A nanobody against an ArnR1-like winged helix-turn-helix domain

The target was an ArnR1-like winged helix-turn-helix domain-containing protein from the TACK group of archaea. Its site combined aromatic and polar residues on helices with neighboring loops. All structures were models, and the effect of each change on binding was assessed by computation, not measured.

Target sequence: MEPLRSKRTPYEIVWQILDYCRKPRKLTQIIQACNLNTSRAKKYLELLISKEMLSKNEEKYKTTKKGLNYLNLMQEVYQALFS

Starting nanobody sequence: QVQLQESGGGLVQAGGSLRVSCAASGRTSRAFSYAWFRQAPGKEREFLAAMSGLGSTSYGDSVRGRFTISRDYAKNSVDLQLDGLRPEDTAVYYCAASRSPVGYRVPEGYDYWGQGTQVTVSS

Here is the predicted structure of the unmutated complex.
Amino acid sequence: MEPLRSKRTPYEIVWQILDYCRKPRKLTQIIQACNLNTSRAKKYLELLISKEMLSKNEEKYKTTKKGLNYLNLMQEVYQALFS
Amino acid sequence: QVQLQESGGGLVQAGGSLRVSCAASGRTSRAFSYAWFRQAPGKEREFLAAMSGLGSTSYGDSVRGRFTISRDYAKNSVDLQLDGLRPEDTAVYYCAASRSPVGYRVPEGYDYWGQGTQVTVSS
Repeated sequence: MEPLRSKRTPYEIVWQILDYCRKPRKLTQIIQACNLNTSRAKKYLELLISKEMLSKNEEKYKTTKKGLNYLNLMQEVYQALFS
Repeated sequence: QVQLQESGGGLVQAGGSLRVSCAASGRTSRAFSYAWFRQAPGKEREFLAAMSGLGSTSYGDSVRGRFTISRDYAKNSVDLQLDGLRPEDTAVYYCAASRSPVGYRVPEGYDYWGQGTQVTVSS
């Protein structure tokens, strides 16, 4: 299935969320910072929690060590293509 | 250790245009994302536009269709073309950069900030 014409891919959105949540963030902060709506944000957050890349504690989301490792891999891929 | 320097601000009549420029120096990278914000007296800093290190762009609702962000890799600058200016566009315009290649619509997503350039739009 081809993605809709969009400025961001799902991987870019995942990157934004994991990077922004290096510090604990509330849902409303994530929606605003990453330019999402509530429905889309909840879907990504649920996915990332299920993959143990993000954790939720007291209504705040924080990127886990696994999530940080994913960001490092993404950075390495990006640099290999565009360095 | 990245320095951002805005330029191109000034006084312009309503309906006019300006181009503000952000020169980046120091330990910069093609992977950085850049954004423009503005702040009028007594108001919060407002997101205008962002360009990610991945090439995507995003615009604030109030300026969509009037402002255009572009990046000049040769000059290592990020520019914002301001068209159709109105008195309510009067503000200090700030350039910001993040070491993350993804862009954000909030100021706390950015690591480096310029000093700002004043844009004044007369009626």

Residues were numbered sequentially along each chain, not by an antibody scheme. Initially, the nanobody's CDR1 and CDR2 loops met the target around Glu12, Trp15 and Tyr78, while CDR3 stretched from Trp15 past Gln16, Asp19 and Tyr20 to Ala33 and Asn35. Each candidate carried mutations in the nanobody and was compared with the reference, the best design up to that point.

The first candidate changed glycine 103 to glutamate, arginine 105 to histidine and valine 106 to serine, all in CDR3. Predicted binding was reduced. The original residues had hydrogen-bonded through their backbones to the target's Gln16 and Ala33 and packed around Tyr20, Gln32 and Asn35. The candidate could not be placed reliably, and no single mutation could be blamed.

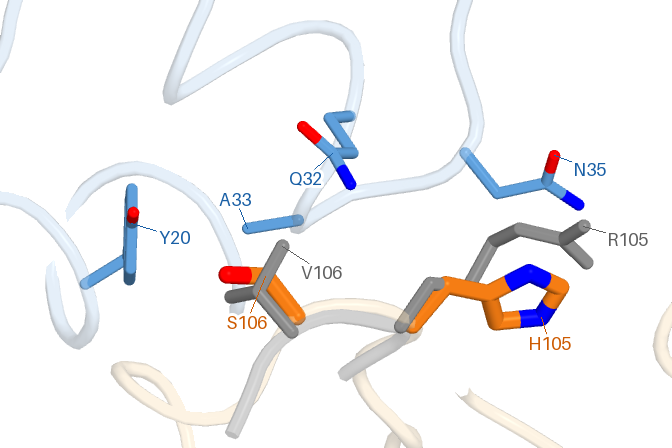
Arginine 105 to histidine and valine 106 to serine near target Tyr20, Gln32, Ala33 and Asn35, with old side chains gray, new ones orange and target residues blue. Throughout, dashed lines are the polar contacts of just the one model drawn; the description keeps to bonds found in a majority of the models.

With serine 56 changed to aspartate in CDR2, predicted affinity fell. The serine had hydrogen-bonded to the target's Glu12. No dependable model of the new complex emerged, but replacing a hydroxyl with a carboxylate beside another carboxylate plausibly caused repulsion.

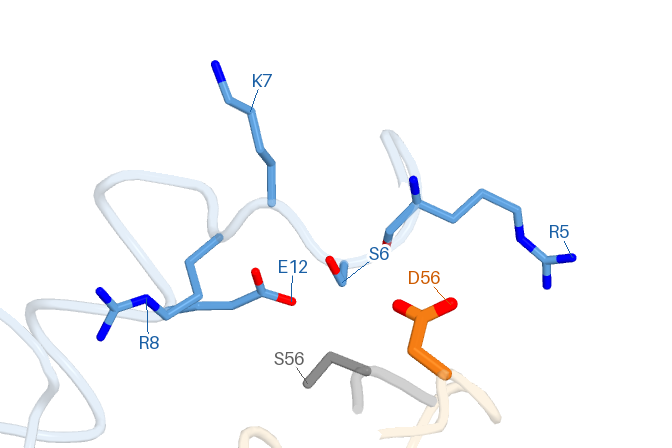
Serine 56 to aspartate near target Arg5, Lys7, Arg8 and Glu12.

Mutating arginine 30 to lysine, threonine 57 to valine and valine 106 to alanine reduced predicted binding and left the binding geometry uncertain. Of the original residues, only Val106 had made substantial contact, with the target's Tyr20, Gln32 and Ala33. Alanine may have been too small there, though its effect was not isolated.

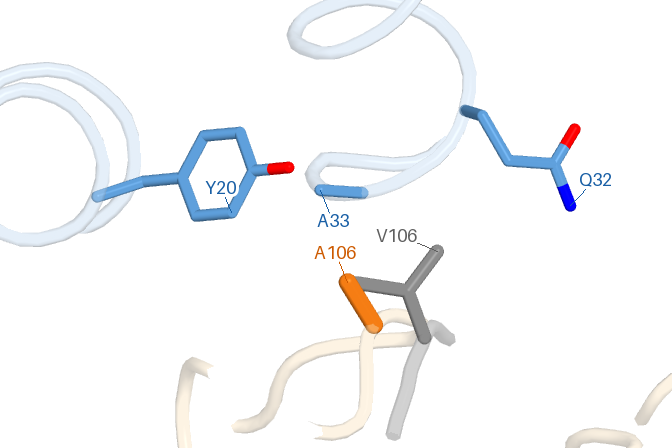
Valine 106 to alanine beside target Tyr20, Gln32 and Ala33.

Changing serine 52 to glycine in CDR2 left predicted binding essentially unchanged. A marginal contact with the target's Glu12 disappeared and the nanobody shifted. It lost hydrogen bonds to Glu12 and Tyr78 but gained packing on Phe82 and Arg8, perhaps an even exchange. The mutation was not kept.

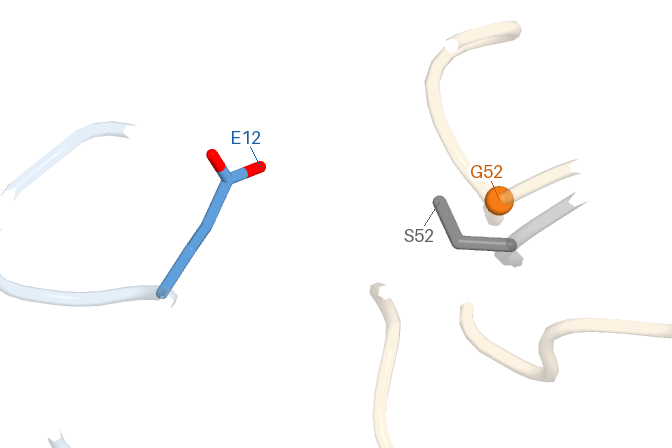
Serine 52 to glycine beside target Glu12.

The next candidate combined serine 56 to glutamate, tyrosine 59 to glutamate and valine 102 to leucine. Predicted affinity fell, and no trustworthy arrangement was found. An acid had again replaced the serine bonded to the target's Glu12, but the larger leucine might also have disturbed the valine's fit against Trp15 and Gln16.

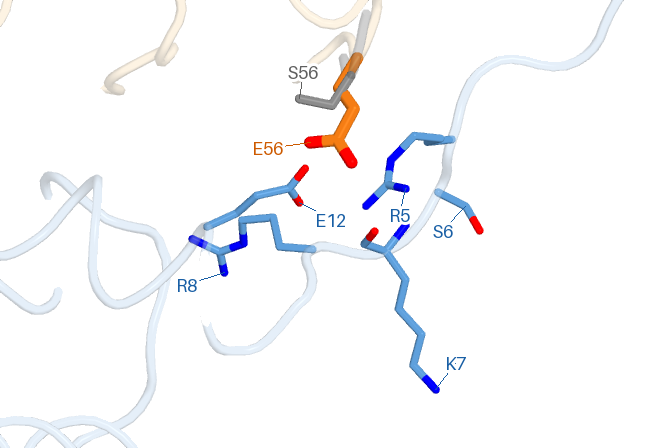
Serine 56 to glutamate near target Arg5, Lys7, Arg8 and Glu12.

Mutating glycine 103 to tryptophan in CDR3 greatly improved predicted binding. The backbone hydrogen bond to the target's Gln16 survived, and the new indole ring packed against Arg8, Cys34 and Asn35. The broad ring apparently covered surface that glycine had left unused. This candidate became the reference.

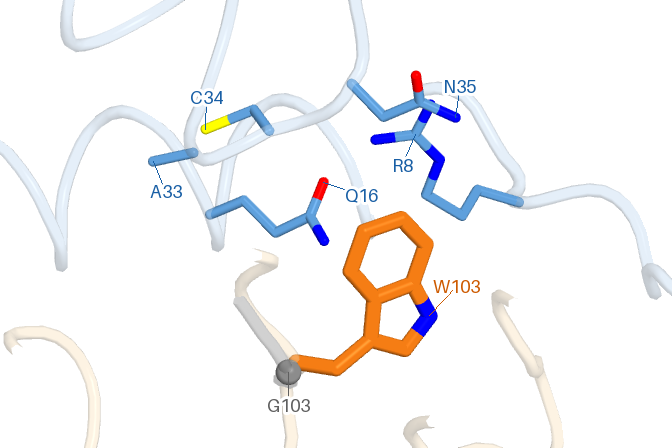
Glycine 103 to tryptophan among target Arg8, Gln16, Ala33, Cys34 and Asn35.

Three CDR2 mutations, leucine 54 to arginine, glycine 55 to arginine and tyrosine 59 to tryptophan, together reduced predicted binding. Arg54 kept the leucine's packing on the target's Tyr78 and formed a salt bridge with Glu12, Trp59 packed on Arg5, and Arg55 found no stable partner. The nanobody's Ser56 lost its hydrogen bond to Glu12, so the salt bridge may merely have displaced an existing interaction.

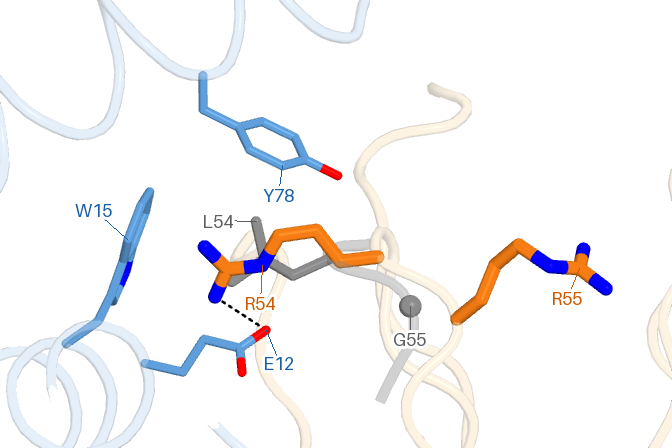
Leucine 54 and glycine 55, each to arginine, near target Glu12, Trp15 and Tyr78.

When valine 102 was changed to tyrosine in CDR3, predicted affinity fell sharply. Valine had rested on the target's Trp15 and Gln16, whereas tyrosine kept Gln16 but exchanged Trp15 for Arg8. The ring was probably too large for the space that the compact valine occupied against Trp15.

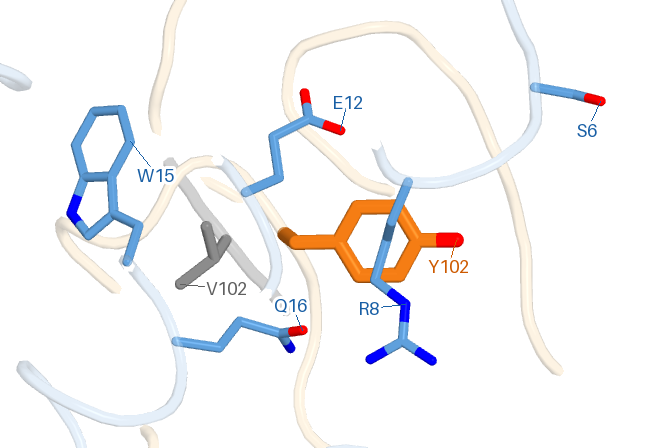
Valine 102 to tyrosine among target Arg8, Glu12, Trp15 and Gln16.

Predicted binding was reduced on changing valine 106 to leucine. Leucine still packed on the target's Gln32 and Ala33 but no longer on Tyr20, and the nanobody's Tyr104 lost its packing on Asp19. Since both residues are hydrophobic, shape was the likelier cause, with the shorter valine fitting better.

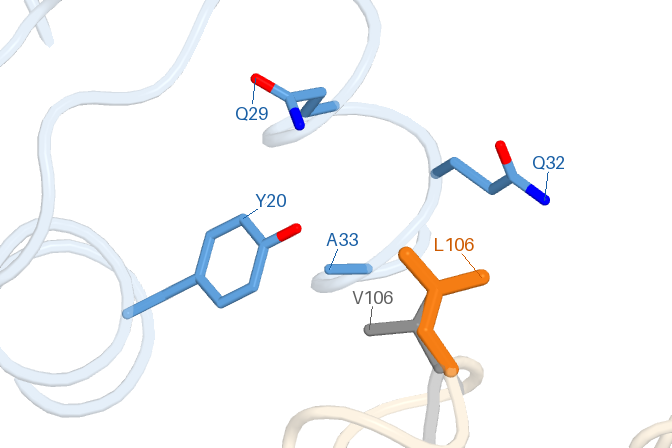
Valine 106 to leucine near target Tyr20, Gln32 and Ala33.

The mutation of serine 100 to asparagine in CDR3 left predicted affinity about level. The amide hydrogen-bonded to the target's Asp19 as the hydroxyl had, suggesting that either small polar group could serve. Serine was retained.

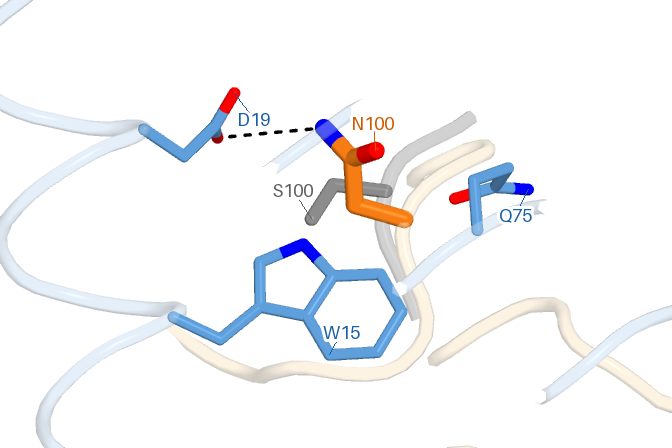
Serine 100 to asparagine near target Trp15, Asp19 and Gln75.

Changing alanine 31 to leucine in CDR1 improved predicted binding. Alanine had packed only on the target's Tyr78, while leucine also reached Gln79 and Phe82 along the same helix. The wider nonpolar contact seemed to outweigh the loss of the backbone hydrogen bond from the nanobody's Gly53 to Tyr78. The reference now carried Leu31 alongside Trp103.

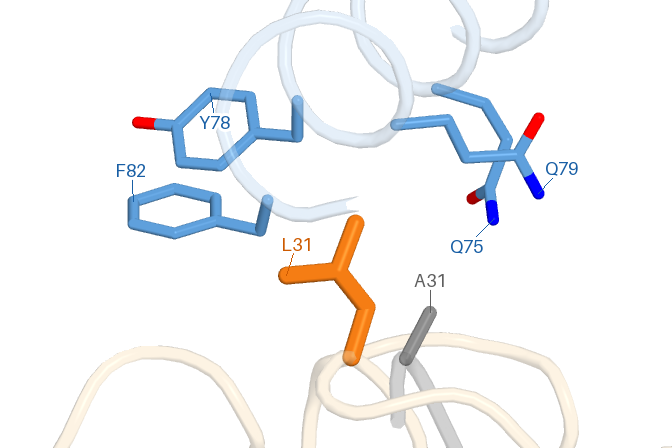
Alanine 31 to leucine beside target Gln75, Tyr78, Gln79 and Phe82.

With serine 100 changed to glycine, predicted affinity fell. In this reference the serine only grazed the target's Trp15 and Asp19, and glycine made no consistent contact. Elsewhere, the nanobody's Ser52 lost a hydrogen bond to Glu12 and several packing contacts rearranged. Glycine's flexibility may have loosened CDR3.

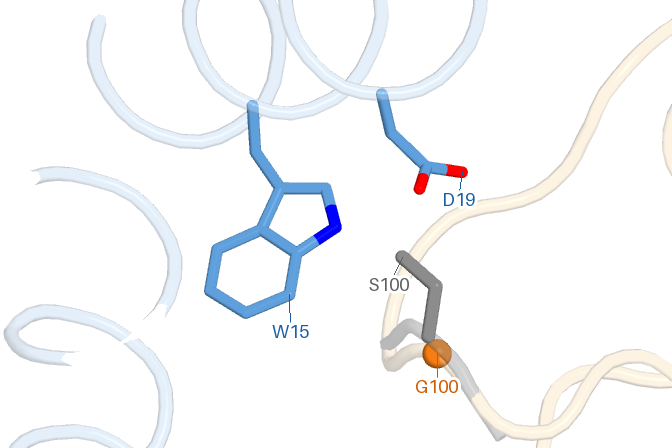
Serine 100 to glycine near target Trp15 and Asp19.

Predicted binding was unchanged, or nearly so, when glycine 109 became alanine in CDR3. Neither residue had lasting contact with the target. Other CDR3 residues gained packing on the target's Cys34 while losing contacts with Asp19 and Tyr20, so those losses were not always costly. The reference stayed as it was.

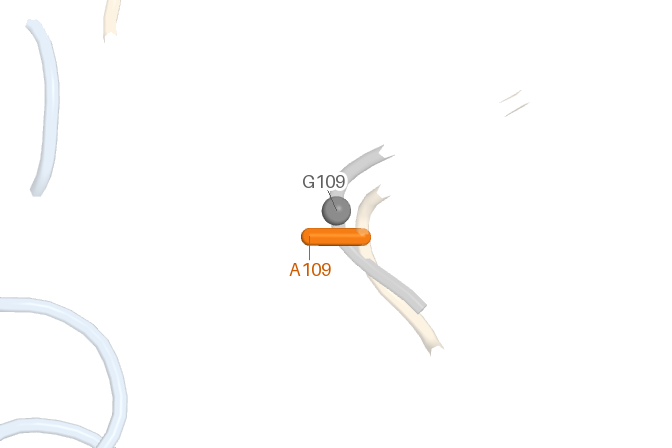
Glycine 109 to alanine, with no target residue close enough to be drawn.

Another candidate changed threonine 28 to glycine in CDR1, and glycine 53 to phenylalanine and serine 58 to aspartate in CDR2. Predicted affinity rose. Position 28 stayed clear of the target. Phe53 packed on the target's Met1, Tyr78 and Phe82, where glycine had made no regular contact, and Asp58 turned a glancing contact with Asn35 into packing and a hydrogen bond.

The backbone of the nanobody's Leu54 also paired with that of the target's Leu4 and Arg5, although Leu31 left Tyr78 and Ser56 lost its bond to Glu12. CDR2 appeared to have secured the target's N-terminal segment, but credit could not be divided among the mutations. All three entered the reference.

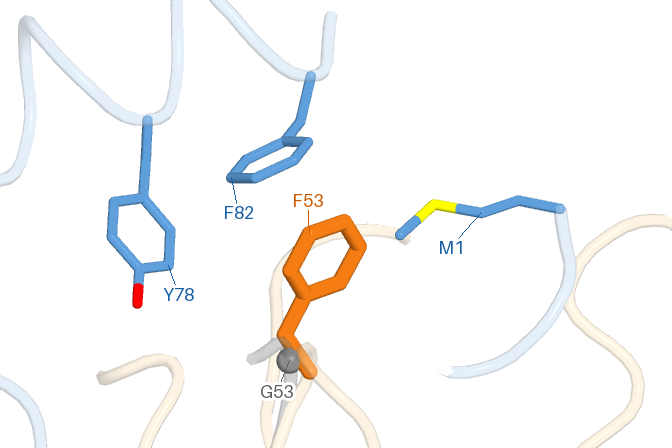
Glycine 53 to phenylalanine beside target Met1, Tyr78 and Phe82.

Mutating serine 52 to arginine greatly reduced predicted binding. A salt bridge and packing replaced the serine's hydrogen bond to the target's Glu12, but the nanobody's Phe53 left Met1 and Leu54 lost its backbone pairing with Leu4 and Arg5. The long side chain probably pushed CDR2 out of position, at a cost that complementary charge did not repay.

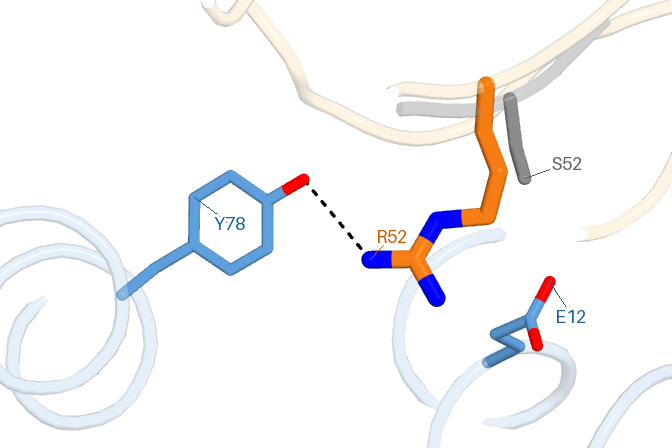
Serine 52 to arginine near target Glu12 and Tyr78.

When leucine 31 to proline, serine 100 to phenylalanine and arginine 105 to leucine were combined, predicted affinity fell steeply, and the complex could not be modelled with confidence. Leu31 and Ser100 had been only lightly engaged, whereas Arg105 had packed on the target's Ala33 and Asn35 and bonded to the Ala33 backbone. Backbone restriction by proline, crowding by phenylalanine or loss of the arginine could each have contributed.

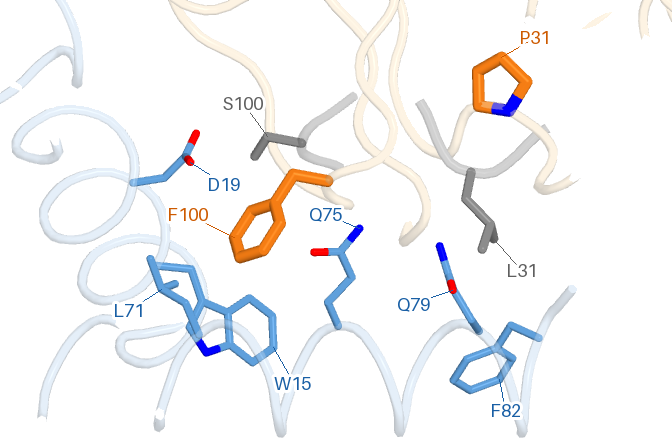
Serine 100 to phenylalanine and leucine 31 to proline near target Trp15, Asp19, Gln79 and Phe82.

Changing tryptophan 103 to aspartate reduced predicted binding severely and yielded no reliable placement. The mutation removed the ring that had lain against the target's Arg8, Cys34 and Asn35. A short, charged side chain presumably could not replace that surface, even with an arginine nearby.

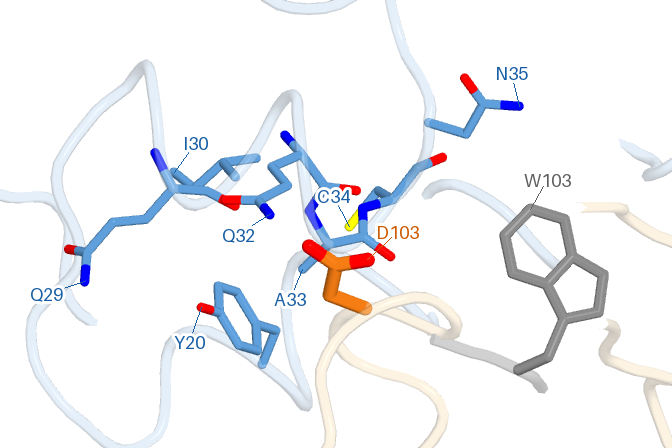
Tryptophan 103 to aspartate, overlaid on the reference's pose, near target Tyr20, Ala33, Cys34 and Asn35.

Predicted affinity fell when glycine 55 was changed to serine in CDR2. Glycine had brushed the target's Pro3, Arg5 and Ser6, and serine brushed only Ser6. Despite a new backbone bond from the nanobody's Thr57 to Ser6, Phe53 lost Met1 and Leu54 lost its backbone pairing. The loop may have needed glycine's small size or backbone freedom to lie along this segment.

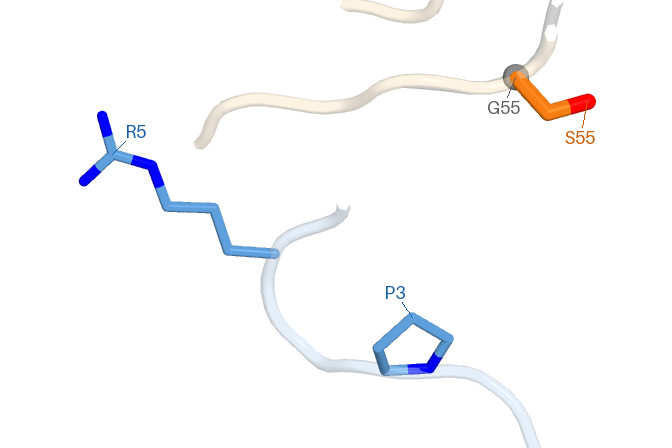
Glycine 55 to serine near target Pro3 and Arg5.

The mutation of tryptophan 103 to serine caused a large fall in predicted affinity. The backbone hydrogen bond to the target's Gln16 remained, but packing on Arg8, Cys34 and Asn35 vanished, as did several contacts with the N-terminal segment. Because serine is uncharged, this pointed to the missing ring, more than to charge alone, as the problem at this position.

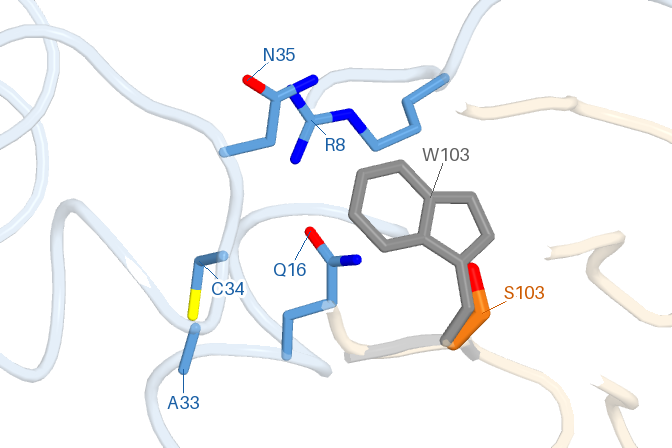
Tryptophan 103 to serine among target Arg8, Gln16, Cys34 and Asn35.

The best design overall carried threonine 28 to glycine, alanine 31 to leucine, glycine 53 to phenylalanine, serine 58 to aspartate and glycine 103 to tryptophan. Its predicted binding was greatly improved over the start, and its interface was modelled with confidence.

Final nanobody sequence: QVQLQESGGGLVQAGGSLRVSCAASGRGSRLFSYAWFRQAPGKEREFLAAMSFLGSTDYGDSVRGRFTISRDYAKNSVDLQLDGLRPEDTAVYYCAASRSPVWYRVPEGYDYWGQGTQVTVSS

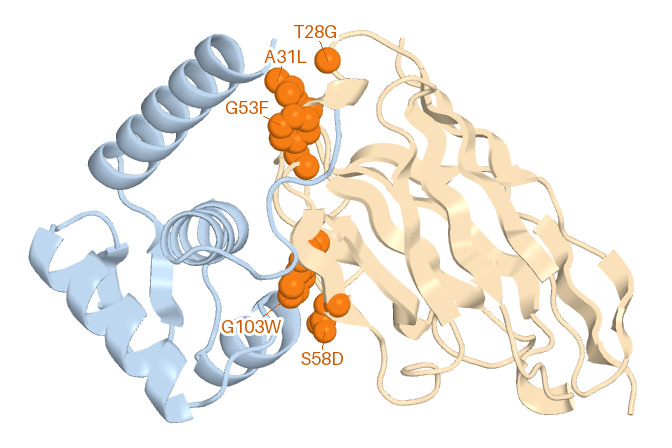
The final complex, with the target pale blue, the nanobody pale orange and side chains that differ from the start as orange spheres.

In CDR3, the predictions favored a large aromatic residue, tryptophan, at position 103 against the target's Arg8, Cys34 and Asn35. They favored compact valines at 102, on Trp15, and at 106, on Tyr20, Gln32 and Ala33, with a small polar residue at 100 near Asp19. The nanobody's Pro101, Tyr104 and Arg105 completed this surface, though none was varied alone.

In CDR1 and CDR2, the predictions favored hydrophobic side chains toward the target's Tyr78 and Phe82: leucine at 31 and 54, and phenylalanine at 53. Phe53 and Asp58, the partner of the target's Asn35, were supported only as part of a combination. A small residue at 52 and glycine at 55 appeared to let CDR2 pair with the target's N-terminal backbone. The predictions disfavored acids at 56, small polar replacements for Trp103, larger residues at 102 and 106, and arginines whose salt bridge to the target's Glu12 came at the expense of existing contacts.